# Antibody Fv variants against a methylated-DNA-[protein]-cysteine S-methyltransferase DNA binding domain

Target sequence: MAKRGNRLHGDVAELSAFQLVYRLVRQIPPGRVLTYGQISARLGHLLSPAAVGWALHVCPADVPWHRVVNAQGRCSTERLPDFPPGLQRRLLEAEGVVFDPQGRLDLAYYAWDGGAGASFDDGKERQGP

Starting Fv sequence: VH: EVQLVQSGAEVKKPGASVKVSCKASGYTSTHGMTHWVRQAPGQGLEWIGGIAPGYGYTKYRRKFQGRVTMTADTSTSTVYMELSSLRSEDTAVYYCTRLGSPNGDSPRYYWGQGTLVTVSS VL: DVQVTQSPSSLSASVGDRVTITCRSSQSLTDDDGFSGLSWYLHKPGKAPQLLIYGASIRASGVPDRFSGSGSGTDFTLTISSLQPEDFATYYCLQDYYNTWTFGQGTKVEIK

Backbone model:
């Protein structure tokens, strides 16, 4: 702890910016989401929302990238060439997420509040569902 | 590290087919696409299509629909692009490319060395 | 199909010049979070294309500070602030926002 006081639990401070994104996204439970901007903010704006999107383009297989949506609650991968159309929505629907006719999920309902011990934002309030 | 190694140059007659391979090493992502791009002599870069083997997904540029087939062998980390009914205008250097981030912090498209396909009578 | 048009098709410049290349798309490449699916590549004969800029404005690893990208929506710009001898090449923009890739036709930068 003393030697690691500057690095919380050892190696977190040595992770690349993308590895920090992956660590956070792995924690999102099935049926919950974060936005690119919320990930950016939770990481102290180390990455812009656009840079978070790039990190998820190249993420390892165990990262649930499909649980990250845009600020409108839409699956941004529907237009992108590196993702099969409809895949992100299908994965979220299999986890119980419901989309409206405009292709939007209810962010107030589905946004993940983040476990207290995992957040970089002390005092961040939990959000539904 | 991601490396993409393509099969060697081919000489083909019009009407034949060619199958170019692209073997990846250091492959770290399962949901990404391998894209195929070509450059004919004196021309710009042209996207042909892509394959995401982990999802069983292919997408082809409309111009090539019906003449191109992309497949993969995941056990060898190899993707293939087959172009049929070859014409002289299909003479080009064919590249495979894939987005990777070998150290987890800097995205980079890795490119194969290119495969020259010459179509001549 | 998304159309992407570069301007100019070619230019002549001297070492030290500021060079600007534009890329226009028939459809917006920018989402509600400000993500832009627009990349810039440098290509020299006999070499694979080299990524310079992704996300419209993010410099790829190892790319010198003299390269910068800007723009959003349908209009994008690559700027080389002070051209160097190794920068004489053909430059391409690429839309990688939609389900397909579309390259611009290229801009050849030649020594004056």
């Amino acid at each position: 702890m003393a030697k690691r006081g500057n690095r919380l639990h050892g190696d977190v401070a040595e992770l690349s910016a993308f590895q920090l994104v992956y660590r956070l996204v792995r924690q999102i439970p099935p049926g919950r989401v974060l936005t690119y901007g919320q990930i950016s903010a939770r990481l102290g704006h180390l990455l812009s929302p656009a840079a978070v999107g790039w990190a998820l383009h190249v993420c390892p297989a165990d990262v649930p990238w499909h649980r990250v949506v845009n600020a409108q609650g839409r699956c941004s991968t529907e237009r992108l060439p590196d993702f099969p159309p409809g895949l992100q929505r299908r994965l979220l629907e299999a986890e119980g997420v419901v989309f409206d006719p405009q292709g939007r999920l209810d962010l107030a309902y589905y946004a993940w509040d983040g476990g207290a011990g995992a957040s970089f934002d002390d005092g961040k309030e939990r959000q539904g569902p | 590290e991601v490396q993409l190694v393509q099969s060697g140059a081919e000489v083909k007659k019009p009407g034949a087919s060619v199958k170019v391979s692209c073997k990846a090493s250091g492959y770290t992502s399962t949901h990404g696409m391998t894209h195929w791009v070509r450059q004919a002599p004196g021309q710009g870069l042209e996207w042909i299509g892509g394959i995401a083997p982990g999802y069983g997904y292919t997408k082809y540029r409309r111009k090539f629909q019906g003449r191109v087939t992309m497949t993969a062998d995941t056990s060898t980390s190899t993707v293939y692009m087959e172009l049929s009914s070859l014409r002289s205008e299909d003479t080009a250097v064919y590249y495979c490319t894939r987005l990777g981030s070998p150290n987890g912090d800097s995205p980079r498209y890795y490119w194969g060395q290119g495969t020259l396909v010459t179509v001549s009578s | 199909d998304v159309q992407v048009t570069q301007s100019p098709s070619s230019l002549s410049a001297s070492v030290g010049d500021r060079v600007t290349i534009t890329c226009r798309s028939s459809q917006s490449l920018t989402d509600d979070d400000g993500f832009s699916g627009l990349s810039w590549y440098l290509h020299k004969p006999g070499k694979a294309p080299q990524l310079l800029i992704y996300g419209a404005s993010i410099r790829a690893s190892g790319v010198p500070d003299r390269f910068s990208g800007s723009g959003s929506g349908t209009d994008f710009t690559l700027t080389i602030s002070s051209l160097q001898p190794e920068d004489f090449a053909t430059y391409y923009c690429l839309q990688d926002y939609y389900n397909t890739w579309t390259f611009g036709q290229g801009t050849k930068v030649e020594i004056k």

The target is a bacterial protein containing a methylated-DNA-[protein]-cysteine S-methyltransferase DNA binding domain. The starting Fv engages two main patches: a helical face bearing Trp54, His57 and Val58, with Phe18 nearby, and a proline-rich loop running from Leu80 to Pro85, just after the helical Glu78 and Arg79.

Antibody residues are marked HC (heavy chain) or LC (light chain), and unmarked residues belong to the target. Numbering is sequential along each chain rather than by an antibody scheme. All structures and binding effects are a prediction model's estimates, presumably reasonable but never measured. Each step is compared with the parent sequence, meaning the best design up to that point.

## 1. HC Gly100Lys

HC Gly100Lys, in CDR-H3, leaves predicted binding about the same. The glycine only grazes Val58, so there is little direct contact to lose. The variant cannot be placed reliably on the target, which leaves the role of the lysine unknown. The parent sequence is kept.

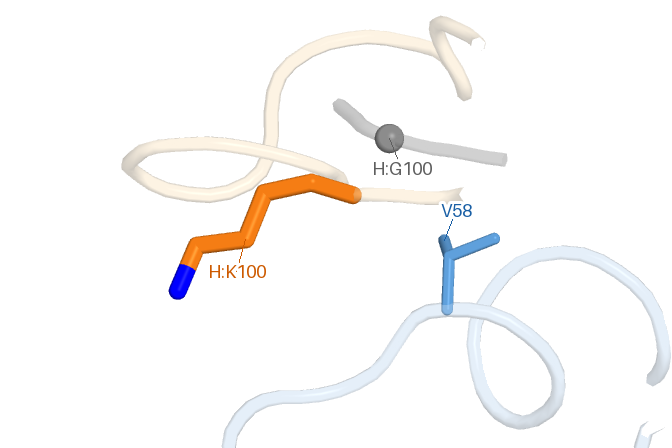
HC Gly100Lys beside Val58, with the old residue in gray, the new side chain in orange and target residues in blue. Throughout, dashed lines are the polar contacts of just the one model drawn; the text follows the consensus of the predictions, so the two can differ.

## 2. HC Gly56Asp and LC Asn99Arg

The variant combining HC Gly56Asp in CDR-H2 with LC Asn99Arg in CDR-L3 far outperforms the parent sequence in silico, and both mutations are carried forward.

LC Asn99 makes a backbone-to-backbone hydrogen bond with Arg79. The arginine keeps it, adds hydrogen bonds to the backbone of Glu78, Leu80 and Phe83, and lies against Arg79 and Pro85. A long side chain ending in several donors suits the carbonyl groups exposed where a helix gives way to a loop. Elsewhere, LC Asp31 gains a salt bridge with Arg79. HC position 56 has no persistent target contact before or after, so the arginine is the likelier cause, although this step does not separate the two.

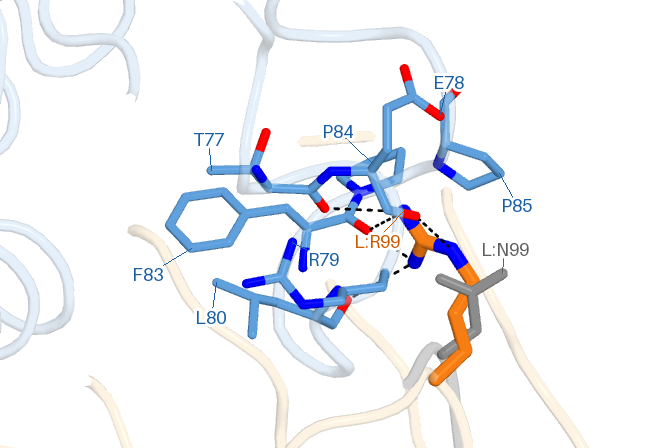
LC Asn99Arg with target residues Glu78, Arg79, Leu80, Phe83 and Pro85.

## 3. HC Tyr57Gly

HC Tyr57Gly, in CDR-H2, is predicted to impair binding severely and is not retained. The tyrosine rests against Phe83, Pro84 and Pro85, a typical pairing of an aromatic side chain with proline rings. With glycine, no dependable binding arrangement emerges. Loss of this nonpolar surface is a plausible reason, and added flexibility in the antibody loop may contribute.

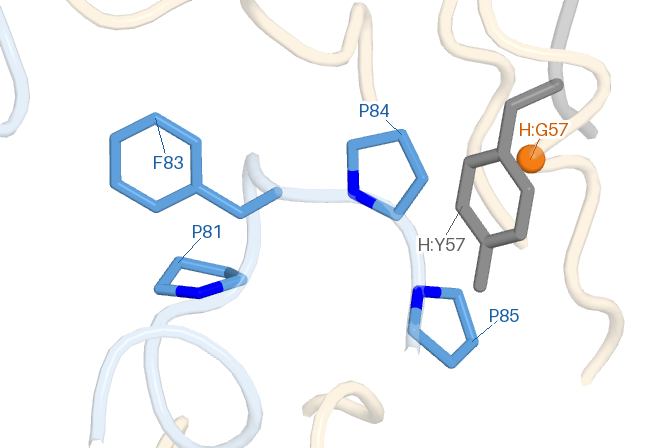
HC Tyr57Gly with target residues Pro81, Phe83, Pro84 and Pro85.

## 4. HC Met33Trp and HC Asp105Gln

Together, HC Met33Trp in CDR-H1 and HC Asp105Gln in CDR-H3 give a far poorer predicted binder. In the parent sequence, HC Met33 sits against Asp82, while HC Asp105 only brushes Ser16 and Phe18. The variant's placement is too uncertain to assign new contacts. A rigid indole may be too large for the space beside Asp82, but an effect of removing the aspartate's charge cannot be excluded. Neither mutation is kept.

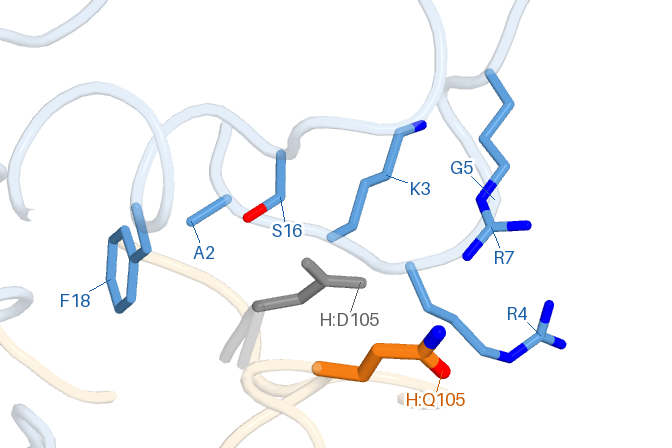
HC Asp105Gln, with the variant superimposed on the parent's pose, near target residues including Arg4, Arg7, Ser16 and Phe18.

## 5. HC Met33Ala

HC Met33Ala alone is predicted to improve binding greatly, and this variant becomes the parent sequence. Alanine still touches Asp82 despite its much shorter side chain. New contacts appear elsewhere: framework residue HC Trp47 meets Pro81, HC Asp105 settles against Ser16, and LC Asp32 forms a salt bridge with Arg74. One interpretation is that less bulk lets the target loop seat more closely against the antibody, which would also fit the tryptophan variant in step 4.

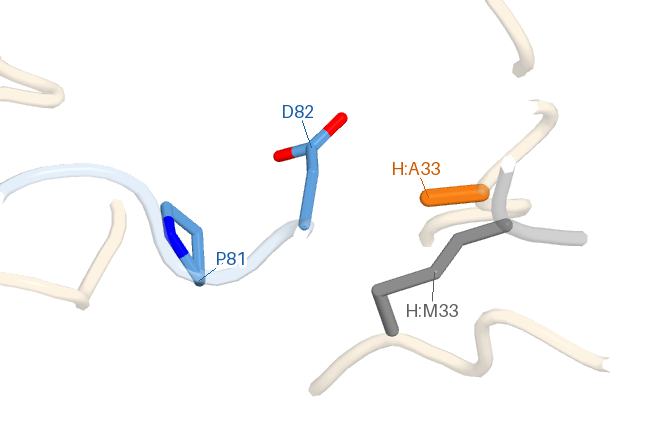
HC Met33Ala beside target residues Pro81 and Asp82.

## 6. HC Ser29Ile and LC Arg99Tyr

With HC Ser29Ile in CDR-H1 and LC Arg99Tyr, the design underperforms in silico, so the parent sequence stands. HC Ser29 touches Val58, whereas the isoleucine finds no lasting partner. The tyrosine preserves the backbone hydrogen bond and packing with Arg79, but loses the bonds to Glu78, Leu80 and Phe83 and the contact with Pro85.

Elsewhere, HC His31 gains contact with Pro60 and Ala61, and LC Phe35 with Trp54, while HC Asp105 leaves Ser16 and LC Trp101 leaves Pro81. A phenol cannot reproduce arginine's array of donors, which is a likely cost, though either mutation could contribute.

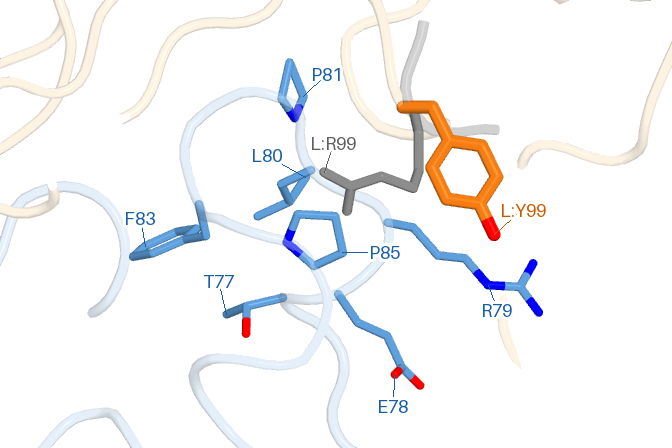
LC Arg99Tyr with target residues Glu78, Arg79, Leu80, Phe83 and Pro85.

## 7. HC Ala33Met and LC Tyr97Phe

Pairing HC Ala33Met with LC Tyr97Phe in CDR-L3 produces a much poorer predicted binder, which is set aside. The methionine still meets Asp82, and the phenylalanine lies against Arg79 as the tyrosine does. However, HC Trp47 loses contact with Pro81, HC Tyr55 with Phe83, and HC Asp105 with Ser16. This largely reverses step 5, suggesting that restored bulk at HC position 33 matters more than the missing hydroxyl.

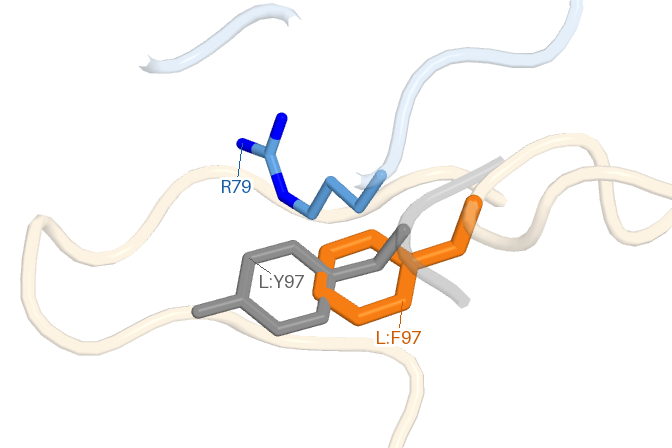
LC Tyr97Phe beside target residue Arg79.

## 8. HC Gly32Asn

HC Gly32Asn, in CDR-H1, performs on a par with the parent sequence in silico and is not adopted. Glycine has no consistent contact with the target, and asparagine only just reaches His57 and Val58. The position appears to have room for an amide without offering it a useful partner.

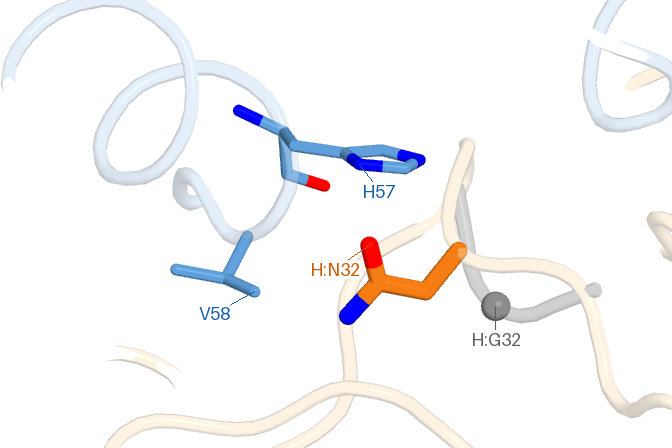
HC Gly32Asn near target residues His57 and Val58.

## 9. HC Tyr57Phe and HC Asp105Tyr

The combination of HC Tyr57Phe and HC Asp105Tyr is predicted to impair binding, and the parent sequence is unchanged. Phenylalanine maintains the ring contacts with Phe83, Pro84 and Pro85 and also reaches Asp82. At HC position 105, contact shifts from Ser16 to Leu15 as a small acidic residue becomes a large aromatic one. These contacts do not clearly explain the decline or show which mutation causes it.

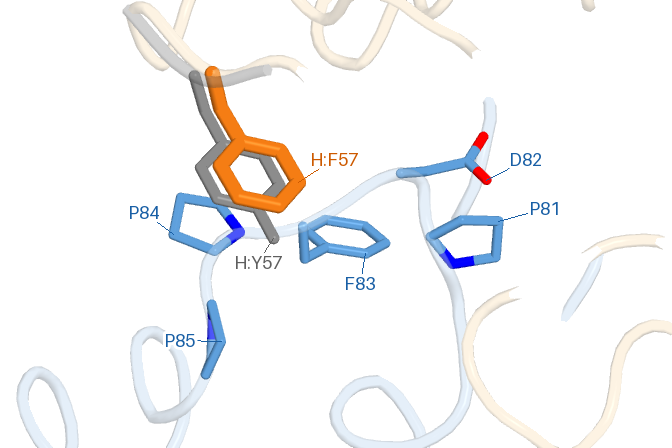
HC Tyr57Phe with the target loop from Pro81 to Pro85.

## 10. HC Asp105Tyr and LC Arg99Phe

A variant carrying HC Asp105Tyr and LC Arg99Phe underperforms by a wide margin in silico and is dropped. Its modelled complex is too uncertain to interpret. In the parent sequence, HC Asp105 touches Ser16 and LC Arg99 bonds to the backbone of Glu78, Leu80 and Phe83. Phenylalanine has no side-chain donors and cannot make those bonds. That is a probable cost, although the accompanying tyrosine also appears in the poorer predicted binder of step 9.

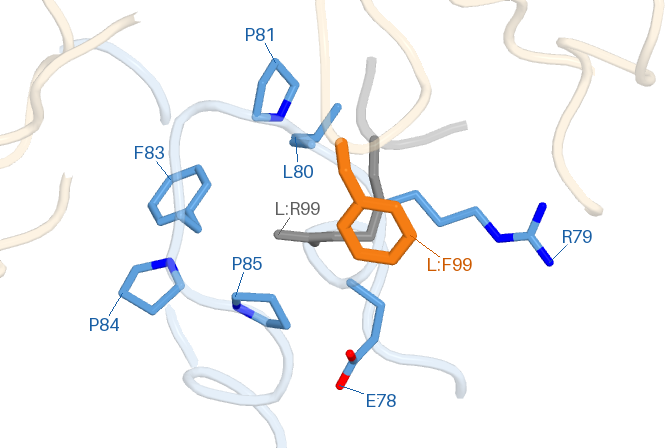
LC Arg99Phe with the target segment from Glu78 to Pro85.

## 11. HC Ala33Tyr and LC Arg99Gln

HC Ala33Tyr with LC Arg99Gln is predicted to impair binding sharply, and neither is carried forward. The tyrosine keeps the Asp82 contact, presses against Pro81 and bonds to its backbone, but HC His35 loses its hydrogen bond to Asp82. Glutamine, shorter than arginine and neutral, retains the interactions with Glu78 and Arg79 but not those with Leu80, Phe83 or Pro85. Crowding near Asp82 and a reduced hydrogen-bond network may both contribute.

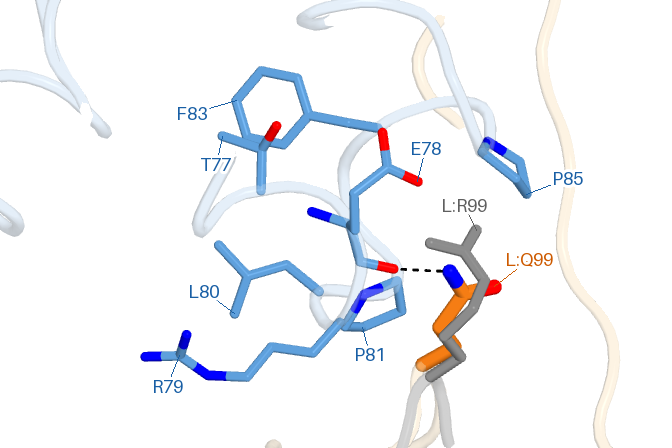
LC Arg99Gln with target residues Glu78, Arg79, Leu80, Phe83 and Pro85.

## 12. HC Pro102Glu and HC Pro107Ala

The CDR-H3 mutations HC Pro102Glu and HC Pro107Ala yield a better predicted binder, which becomes the parent sequence. HC position 102 makes no sustained target contact with either side chain. HC Ala107 keeps the proline's contacts with Phe18 and Trp54 but no longer reaches Val58.

Meanwhile, HC Asp105 trades its Ser16 contact for a hydrogen bond to the Ala17 backbone, LC Asp32 gains a salt bridge with Arg104, and LC Asp33 loses its bond to the Ala71 backbone. Removing the prolines may let CDR-H3 adjust to the target, but the benefit cannot be assigned to either mutation alone.

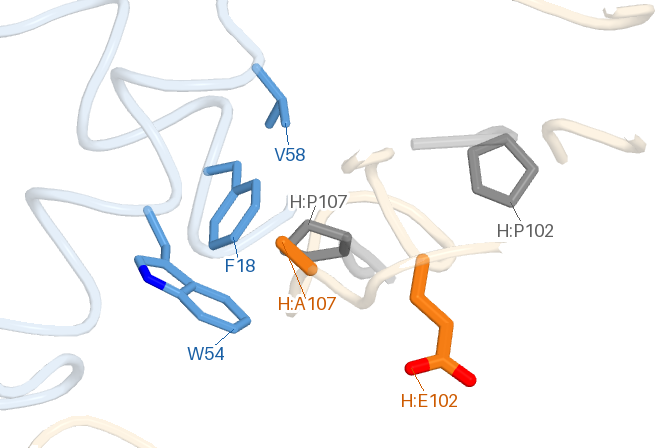
HC Pro107Ala and HC Pro102Glu with target residues Phe18, Trp54 and Val58.

## 13. HC Asn103Gln and LC Tyr97Phe

HC Asn103Gln in CDR-H3 and LC Tyr97Phe together make no appreciable difference to predicted binding, so the parent sequence remains. Either amide merely skims Ser16, either ring rests on Arg79, and LC Asp33 regains its bond to the Ala71 backbone. The hydroxyl of LC Tyr97 thus seems dispensable, which supports methionine as the main liability in step 7.

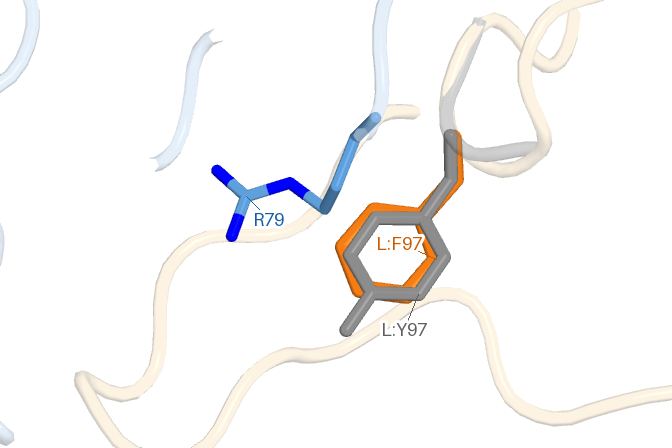
LC Tyr97Phe next to target residue Arg79.

## 14. HC Thr30Asn

With HC Thr30Asn in CDR-H1, predicted binding is essentially unchanged, and the mutation is not kept. The threonine's contact with Ala61 disappears, and neighbouring HC His31 loses its packing against His57 and its bonds to the backbone of Leu56 and His57. New contacts of HC Ser101 with Phe18 and LC Phe35 with Arg79 may offset these losses.

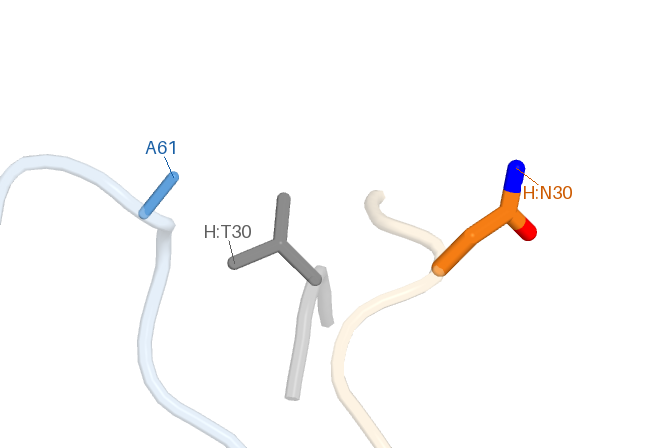
HC Thr30Asn beside target residue Ala61.

## Final design

The best design is the variant from step 12, a far better predicted binder than the starting Fv, with a confidently modelled interface. It carries HC Met33Ala, HC Gly56Asp, HC Pro102Glu, HC Pro107Ala and LC Asn99Arg.

Final Fv sequence: VH: EVQLVQSGAEVKKPGASVKVSCKASGYTSTHGATHWVRQAPGQGLEWIGGIAPGYDYTKYRRKFQGRVTMTADTSTSTVYMELSSLRSEDTAVYYCTRLGSENGDSARYYWGQGTLVTVSS VL: DVQVTQSPSSLSASVGDRVTITCRSSQSLTDDDGFSGLSWYLHKPGKAPQLLIYGASIRASGVPDRFSGSGSGTDFTLTISSLQPEDFATYYCLQDYYRTWTFGQGTKVEIK

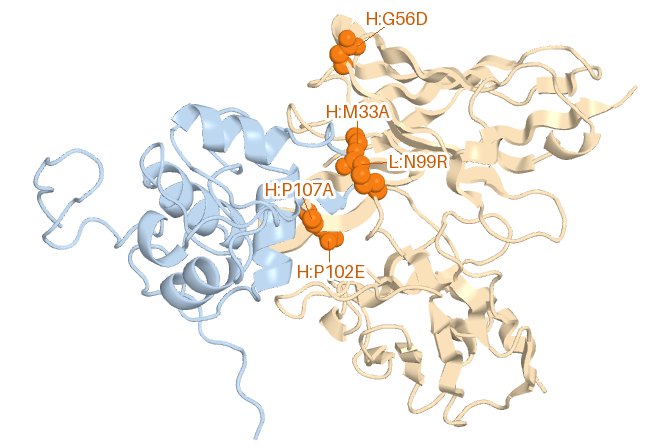
The whole final complex, with the target in pale blue, the Fv in pale orange and side chains that differ from the start as orange spheres.

## What the predictions favor

The predictions favor a close fit around Glu78 to Pro85. Of the residues tried, this means arginine at LC position 99 to bond with the target backbone, alanine at HC position 33 to leave room for Pro81 and Asp82, and an aromatic ring at HC position 57 against Phe83, Pro84 and Pro85. HC His35 bonds to Asp82, HC Trp47 and LC Trp101 meet Pro81, and either tyrosine or phenylalanine appears to serve at LC position 97.

On the helical face, the modelled interface covers Trp54 with nonpolar and aromatic side chains, including HC Leu99, HC Ala107, HC Tyr109 and LC Tyr54, and replacing both CDR-H3 prolines together is favored. Acidic CDR-L1 residues complement the target's arginines, with LC Asp31 facing Arg79 and LC Asp32 facing Arg74 and Arg104.

The predictions argue against bulk at HC position 33 and against removing the ring at HC position 57. Variants replacing LC Arg99 or HC Asp105 also consistently underperform in silico, although each carries a second mutation.